# Side-chain swaps in a minibinder against an Enterococcus acetyltransferase

The target was [ribosomal protein bS18]-alanine N-acetyltransferase from Enterococcus.

Target sequence: MLVTKKEISVANIGEELWRFSNSSYTTGSPWTETQFAEDFAQENSEYLFLVENGQWLGYIAYHFILDEAEISHVVVNGQKQHQGIGCQLMKAFKEYVKSRDITQIFLEVRESNTLAQKLYEKTGFRKVAVRKNYYKEPQENAFVMCAKLRKEAQ

Starting minibinder, 68 residues: SALEIMRRLKGTEAEEKLIYFLNQQSEKQRREIYEVMAEAAKEVIEDATPEETAALLMRHLFLWVRRR

Predicted complex (target, then binder):
Amino acid sequence: MLVTKKEISVANIGEELWRFSNSSYTTGSPWTETQFAEDFAQENSEYLFLVENGQWLGYIAYHFILDEAEISHVVVNGQKQHQGIGCQLMKAFKEYVKSRDITQIFLEVRESNTLAQKLYEKTGFRKVAVRKNYYKEPQENAFVMCAKLRKEAQ
Amino acid sequence: SALEIMRRLKGTEAEEKLIYFLNQQSEKQRREIYEVMAEAAKEVIEDATPEETAALLMRHLFLWVRRR
Repeated sequence: MLVTKKEISVANIGEELWRFSNSSYTTGSPWTETQFAEDFAQENSEYLFLVENGQWLGYIAYHFILDEAEISHVVVNGQKQHQGIGCQLMKAFKEYVKSRDITQIFLEVRESNTLAQKLYEKTGFRKVAVRKNYYKEPQENAFVMCAKLRKEAQ
Repeated sequence: SALEIMRRLKGTEAEEKLIYFLNQQSEKQRREIYEVMAEAAKEVIEDATPEETAALLMRHLFLWVRRR
């Protein structure tokens, strides 16, 4: 079941997002609790949760401007990894934002993160630009990847 | 410069979207966005396609929206 940030009911959302993300990455959460809370409160931000039996399987945090979306995080439950949930989440996200009249999805990814790049390519993203030295600690290029969504008359 | 971005996007759908976005902003915000466009132009290589130009510009615009 897909749940948006307006539909999710959690007492301390910044802490819950941090806890979920921190447990899901070997290097820990990319953002602090405060950063999650501040991002969650922004008008042009959205969170799409995949929920099953009252548990988060994963979520995508993103922003939108006009007909474009930019992914900030794709997070899969650390105890449920290797079950295809990442691909499931990306496909559901693409359909959801397409229904919201989004025509293009963008993301940045470390040049060295070949595993994430393969997931994105499998789900319809392609490299469209390079941002030199975009990442720090360590310093590294980012690939900008884009998925174009088919315009639907429904 | 901002003019560099506009020149590269001339005649594209990205140009139309950018103009529409600019028209929704205050004069002060538009001045800020022109500075954002100038910064994006520094990343655009000489042989960049309109698609590459638009992609880079949008990454800078998303950051600007997030910071305001």

Every structure and binding effect described here was predicted by computation, not measured.

## Phenylalanine 62 to histidine

With the binder's phenylalanine 62 changed to histidine, the predicted interface became weaker than the starting design's. From helix 4, Phe62 had lain across the target's strands, against His63, Phe64, Ile65, Glu68, Ala69 and Glu70. The variant could not be placed reliably, perhaps because a smaller, more polar ring covered that surface poorly. The starting design remained the baseline.

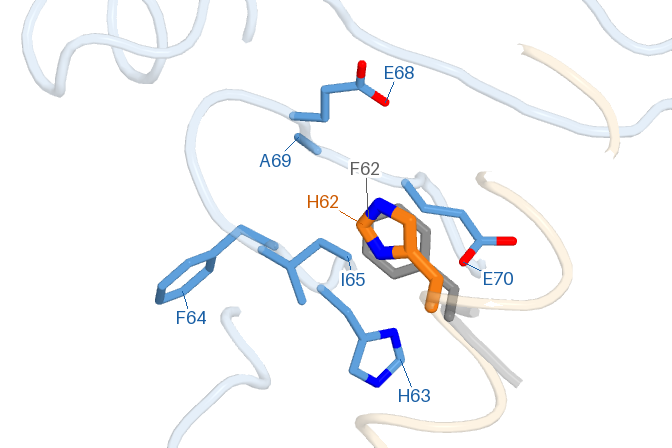
Phenylalanine 62 (gray) to histidine (orange), with target residues including His63, Phe64, Ile65 and Glu70 in blue. The close-ups each come from a single predicted structure, whose polar contacts are dashed; the text counts only contacts that most of the models share.

## Lysine 17 to histidine, glutamate 43 to glutamine, valine 65 to arginine and arginine 66 to threonine

Modeling suggested that these four swaps together loosened binding relative to the baseline. Binder Lys17 and Glu43 had formed salt bridges with target Asp67 and Arg131, respectively, while binder Val65 and Arg66 had rested on target Ile65 and His63. No dependable complex emerged. Losing the charge pairs may have hurt, but no single swap could be blamed, and all were dropped.

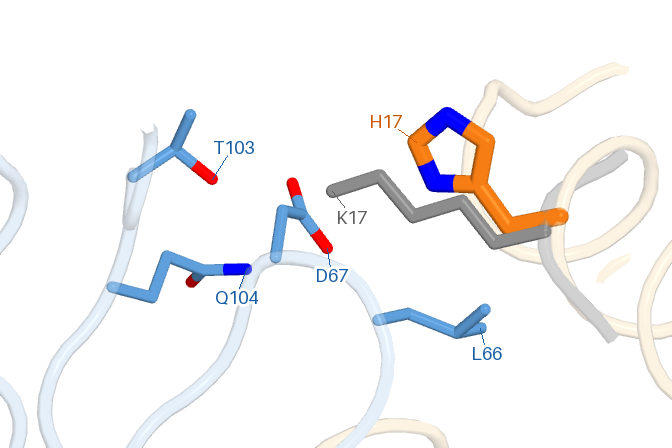
Lysine 17 to histidine, overlaid on the baseline pose near target Leu66, Asp67, Thr103 and Gln104.

## Arginine 59 to methionine

What changing arginine 59 to methionine did was boost predicted binding greatly. On helix 4, the arginine had paired with target Glu70 and Glu108 and leaned against Phe106 and Val144. Methionine gave up the salt bridges, kept the hydrophobic partners and fitted against target Glu108 and Arg131. Nearby, binder Met58 gained target Ile65, while binder Phe62 lost target Glu68.

A neutral chain probably cost less to bury here, and it avoided a positive charge beside the target's Arg131. This variant became the baseline.

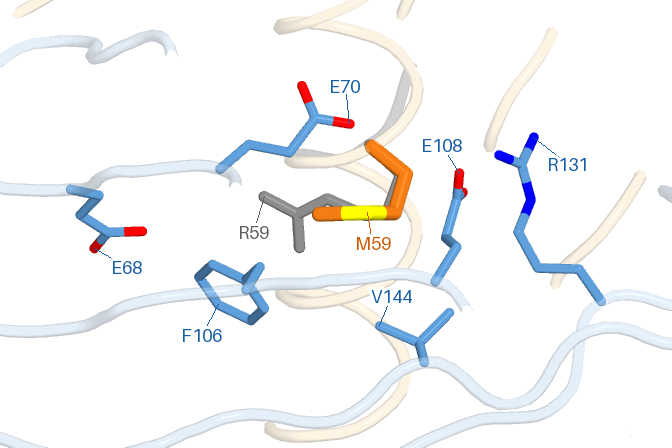
Arginine 59 to methionine among target Glu70, Phe106, Glu108, Arg131 and Val144.

## Phenylalanine 21 to lysine

Under the swap of phenylalanine 21 to lysine, the computed interface became much weaker. The ring had reached from helix 2 to target Ile65 and Leu66, and the variant had no trustworthy placement. A charged amine was presumably a poor cover for those greasy side chains, and Phe21 stayed.

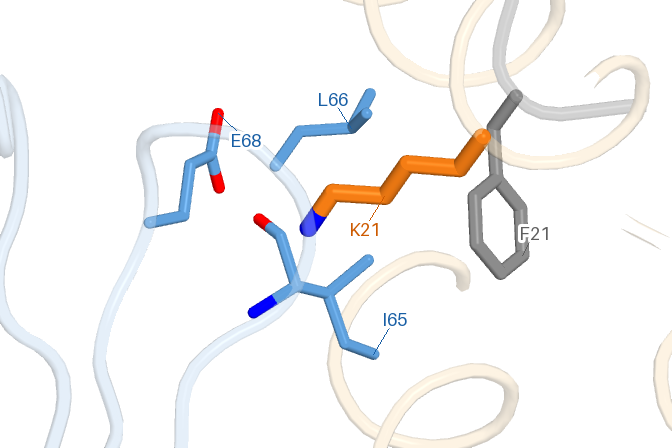
Phenylalanine 21 to lysine, overlaid on the baseline pose beside target Ile65, Leu66 and Glu68.

## Glutamate 52 to valine

The model indicated that glutamate 52 to valine loosened binding sharply. Glu52, on helix 4, had touched target Ala129, and with valine the binding geometry was uncertain. That modest contact hardly explained so large a loss, although a beta-branched residue might have unsettled the helix. The glutamate was kept.

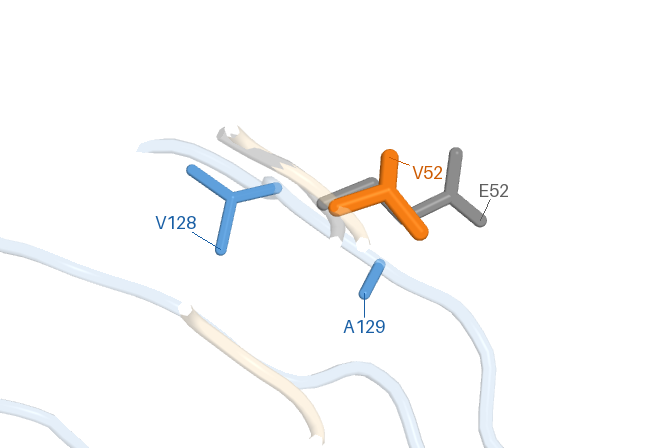
Glutamate 52 to valine beside target Val128 and Ala129.

## Phenylalanine 62 to threonine

Changing phenylalanine 62 to threonine basically cut predicted binding by a wide margin. The baseline's ring had spanned target His63, Phe64, Ile65, Ala69 and Glu70, whereas this variant found no convincing position and was discarded. Threonine was probably too short to cover that stretch of sheet.

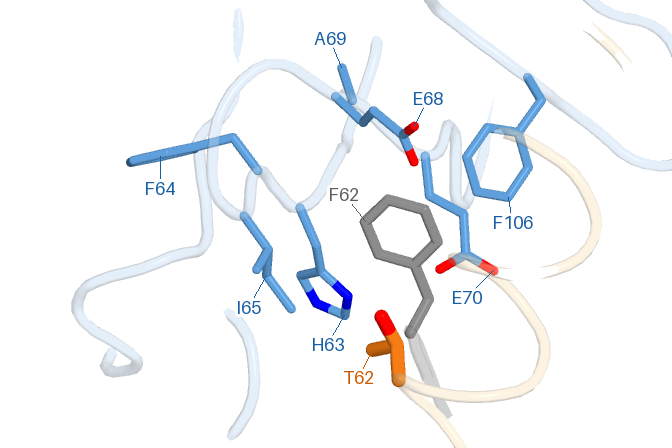
Phenylalanine 62 to threonine, with target His63, Phe64, Ile65, Glu70 and Phe106.

## Phenylalanine 62 to arginine

With phenylalanine 62 changed to arginine, the modeled interface became far weaker. Arginine had the length that threonine lacked, yet no reliable contacts replaced those of the ring on the target's strands. Taken with histidine and threonine, this suggested a need for a broad, nonpolar face. Phe62 remained.

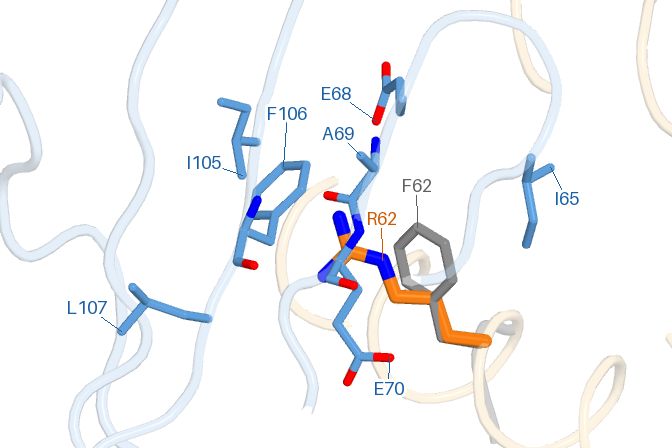
Phenylalanine 62 to arginine, overlaid on the baseline pose near target Ile65, Glu68, Glu70 and Phe106.

## Methionine 59 to lysine

Modeling suggested that methionine 59 to lysine left binding far looser than the baseline's. Methionine had nestled among target Phe106, Glu108, Arg131 and Val144, while the lysine variant's placement was unresolved. Lysine is also long and flexible, so the returning positive charge was the likely problem. The swap was dropped.

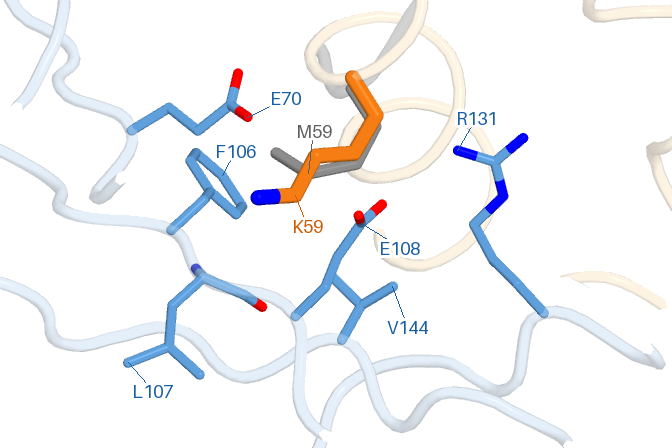
Methionine 59 to lysine, with target Glu70, Phe106, Glu108, Arg131 and Val144.

## Methionine 59 to leucine

What methionine 59 to leucine did was reduce predicted binding severely. Leucine still met target Glu108, Arg131 and Val144, and added Glu70, but it lost Phe106. Binder Phe62 regained target Glu68, and binder Lys17 lost a hydrogen bond to target Thr103. Hydrophobicity alone seemed insufficient, and the site probably also needed the reach of an unbranched chain. Met59 stayed.

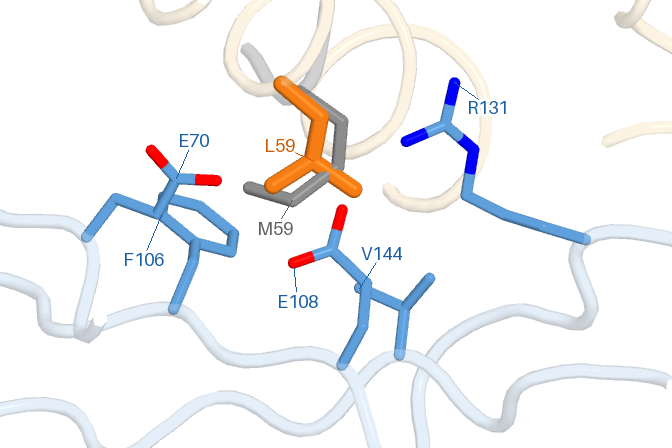
Methionine 59 to leucine among target Glu70, Phe106, Glu108, Arg131 and Val144.

## Leucine 61 to phenylalanine

Under the swap of leucine 61 to phenylalanine, the predicted interface became much weaker. Leu61, on helix 4, had only grazed target Ile65, and the variant gave no well-defined complex. The contacts offered little explanation, though the larger ring may have crowded the binder's own helices. Leucine was retained.

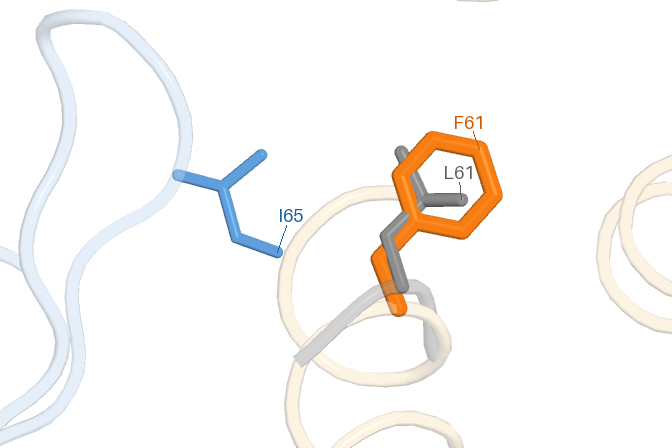
Leucine 61 to phenylalanine beside target Ile65.

## Alanine 55 to asparagine, methionine 59 to isoleucine, histidine 60 to arginine and valine 65 to phenylalanine

The model suggested that these four helix 4 swaps loosened binding greatly. Binder Ala55 and Met59 had shared target Phe106, binder His60 had hydrogen-bonded to target Arg131, and binder Val65 had met target Ile65. The new contacts could not be established. Losing methionine or setting arginine against arginine could each have contributed, but the effects were inseparable, and the baseline stood.

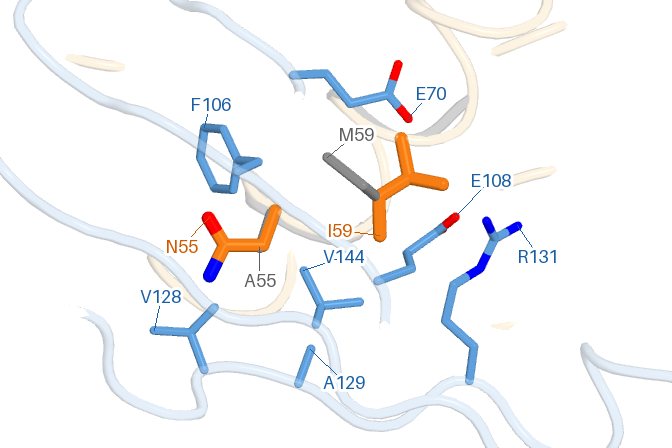
Methionine 59 to isoleucine and alanine 55 to asparagine, overlaid on the baseline pose near target Phe106, Val128, Arg131 and Val144.

## Arginine 66 to threonine

On its own, arginine 66 to threonine reduced computed binding steeply. Like arginine, threonine on helix 4 lay against target His63 and made a backbone hydrogen bond to target Gln42. The only contact lost was between binder Met58 and target Ile65, which left the size of the drop largely unexplained. The swap was not kept.

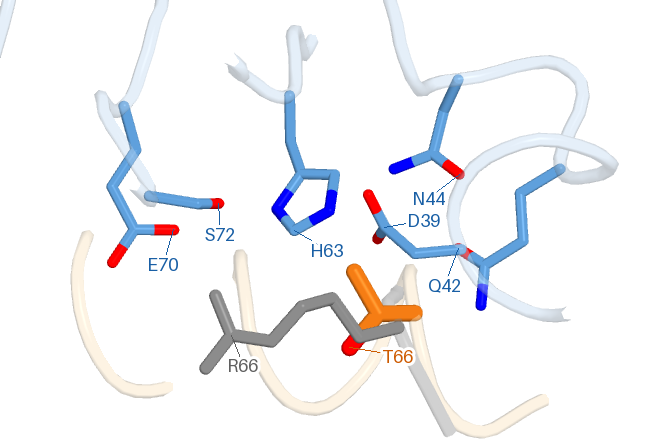
Arginine 66 to threonine, with target Gln42, Asn44, His63 and Glu70.

## Arginine 31 to lysine, alanine 55 to asparagine, methionine 58 to lysine and methionine 59 to lysine

Under these four swaps, the modeled interface became far weaker. Arg31, on helix 3, had made no lasting contact with the target, but binder Ala55, Met58 and Met59 had converged on target Phe106. The variant could not be positioned with confidence and was dropped. Surrounding that ring with polar groups was probably costly, and lysine at 59 had already caused a large predicted loss alone.

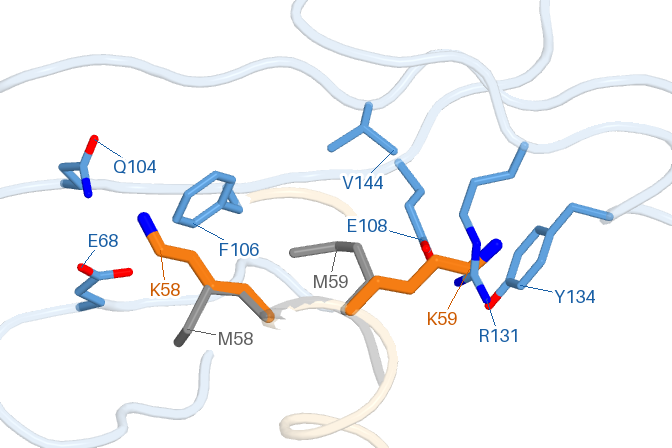
Methionines 58 and 59 to lysine, overlaid on the baseline pose near target Glu68, Phe106, Glu108 and Arg131.

## Glutamine 24 to isoleucine

The modeled complex suggested that glutamine 24 to isoleucine left binding about where it was. Both side chains merely brushed target Leu66 from helix 2, so the added hydrophobic surface apparently had little to bury itself against. The baseline kept Gln24.

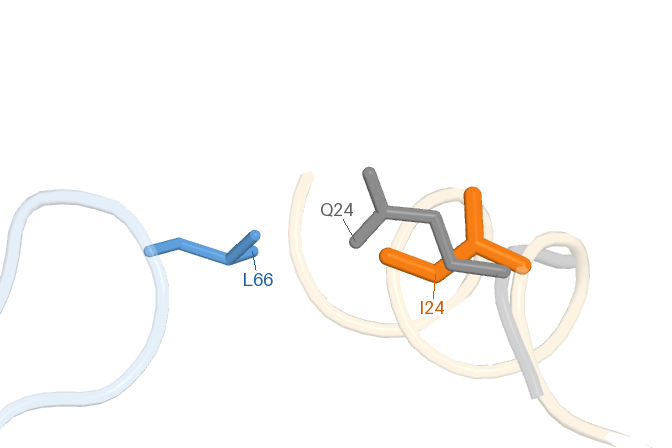
Glutamine 24 to isoleucine beside target Leu66.

## Glutamate 13 to glycine

What glutamate 13 to glycine did, basically, was reduce predicted binding. Neither residue engaged the target steadily, and binder Phe62 actually gained target Glu68, so the contacts did not account for the loss. Glycine's flexible backbone may have destabilized helix 2. Glu13 stayed.

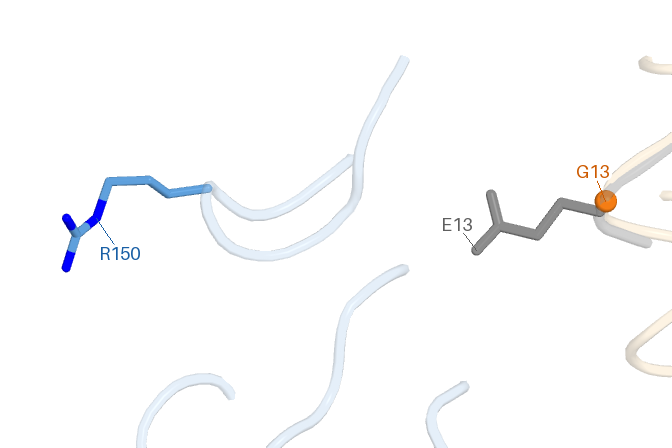
Glutamate 13 to glycine, shown with target Arg150.

## Isoleucine 45 to glutamate

With isoleucine 45 changed to glutamate, the predicted interface became stronger. The isoleucine had sat in a binder loop without a regular partner on the target, whereas glutamate formed a salt bridge with Lys132 in a target loop. Binder Phe62 picked up target Glu68, and binder Ala55 let go of target Phe106. The new charge pair was the likeliest source of the gain, and this variant became the baseline.

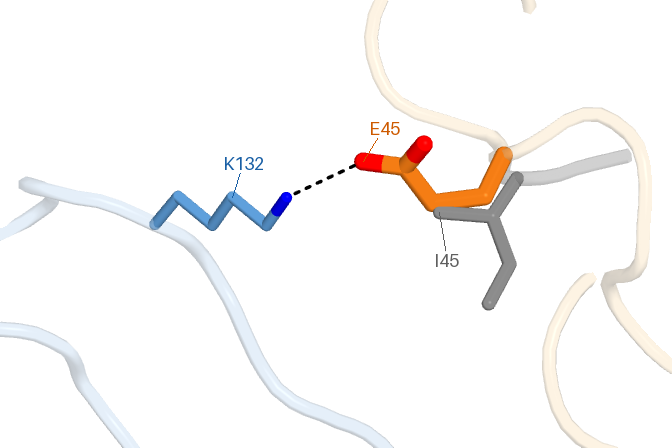
Isoleucine 45 to glutamate, shown with target Lys132.

## Methionine 59 to phenylalanine, leucine 61 to phenylalanine, phenylalanine 62 to tyrosine and arginine 66 to lysine

Modeling indicated that these four helix 4 swaps loosened binding greatly. In the baseline, Met59 and Phe62 had covered the target's strands, Leu61 had skimmed target Ile65, and Arg66 had touched target His63 while pairing with target Glu70. No credible arrangement emerged, and the set was discarded. Extra bulk may have spoiled the fit, and phenylalanine at 61 had already fared badly alone, but the other swaps could not be judged separately.

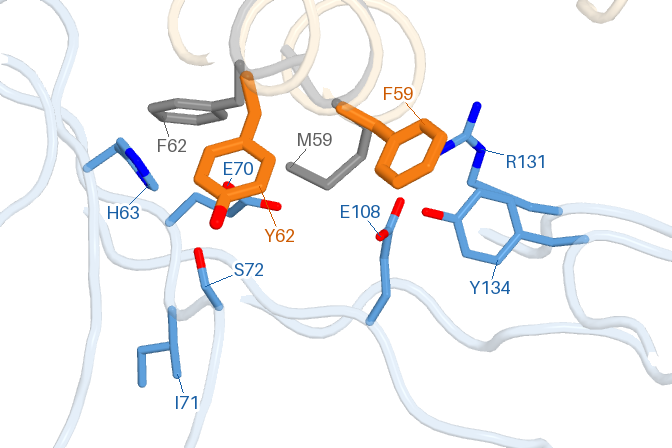
Phenylalanine 62 to tyrosine and methionine 59 to phenylalanine, overlaid on the baseline pose near target His63, Glu70, Glu108 and Arg131.

## Tyrosine 20 to lysine, methionine 58 to leucine, leucine 63 to glutamate and arginine 66 to lysine

What these four swaps did together was boost predicted binding. On helix 4, Leu63 had lacked a steady target contact, but Glu63 formed a salt bridge with target Arg131, despite lying near the like-charged target Glu108. Binder Lys66 preserved arginine's contact with target His63 and its salt bridge to Glu70, and Lys20 on helix 2 rested on target Leu66 as tyrosine had. Binder Leu58 held target Glu68 and Phe106 but lost Ile65. Elsewhere, binder Phe21 lost target Leu66, and binder Phe62 lost target Glu68.

The added salt bridge may have outweighed those losses, though no variant isolated it. All four swaps were carried forward.

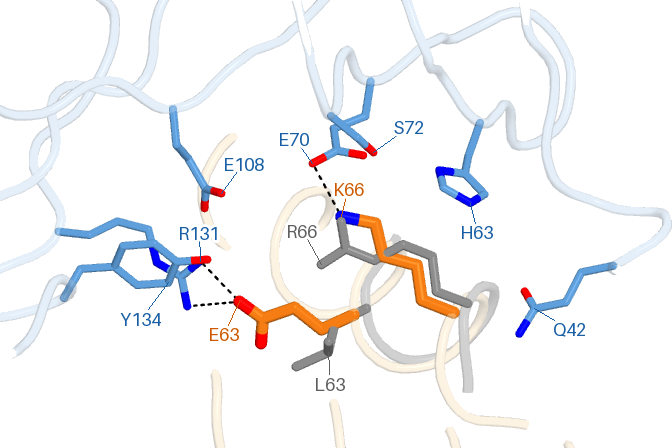
Arginine 66 to lysine and leucine 63 to glutamate, with target His63, Glu70, Glu108 and Arg131.

## The resulting design and the target's preferences

The best design combined Met59 and Glu45 with Lys20, Leu58, Glu63 and Lys66. It was predicted to bind far better than the start, with a confidently modeled interface.

Final sequence: SALEIMRRLKGTEAEEKLIKFLNQQSEKQRREIYEVMAEAAKEVEEDATPEETAALLLMHLFEWVKRR

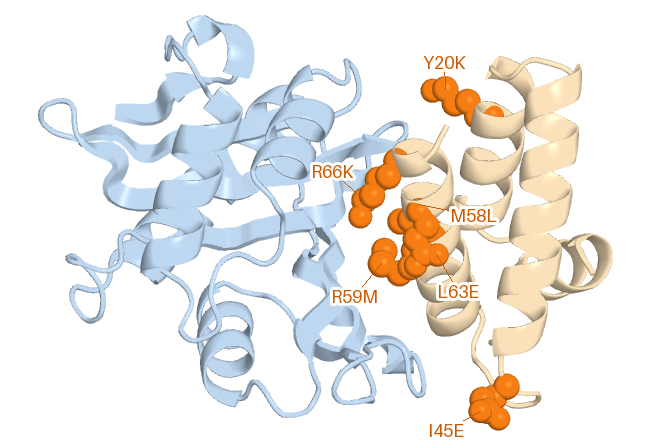
The whole final complex, with the target pale blue, the binder pale orange and side chains that differ from the start as orange spheres.

The predictions favored a binder that laid the nonpolar face of helix 4 across the target's strands. They called for phenylalanine at 62, over target His63 to Ile65, and a neutral, unbranched methionine at 59, beside target Phe106 and Val144. Binder Phe21, Leu56, Leu58 and Val65 extended that hydrophobic surface, and a long basic side chain appeared to suit position 66.

Around this core, the favored design matched the target's charges. Binder Lys17 paired with target Asp67 and Glu68, binder Glu43 and Glu63 with target Arg131, binder Glu45 with target Lys132, and binder Glu51 with target Arg126. Of these, only Glu45 was tested alone.

The predictions disfavored polar or charged replacements at binder position 62, lysine at 21, a positive charge or leucine at 59, and threonine at 66. They also went against glycine at 13, valine at 52 and phenylalanine at 61, so even helical positions with little or no target contact needed care.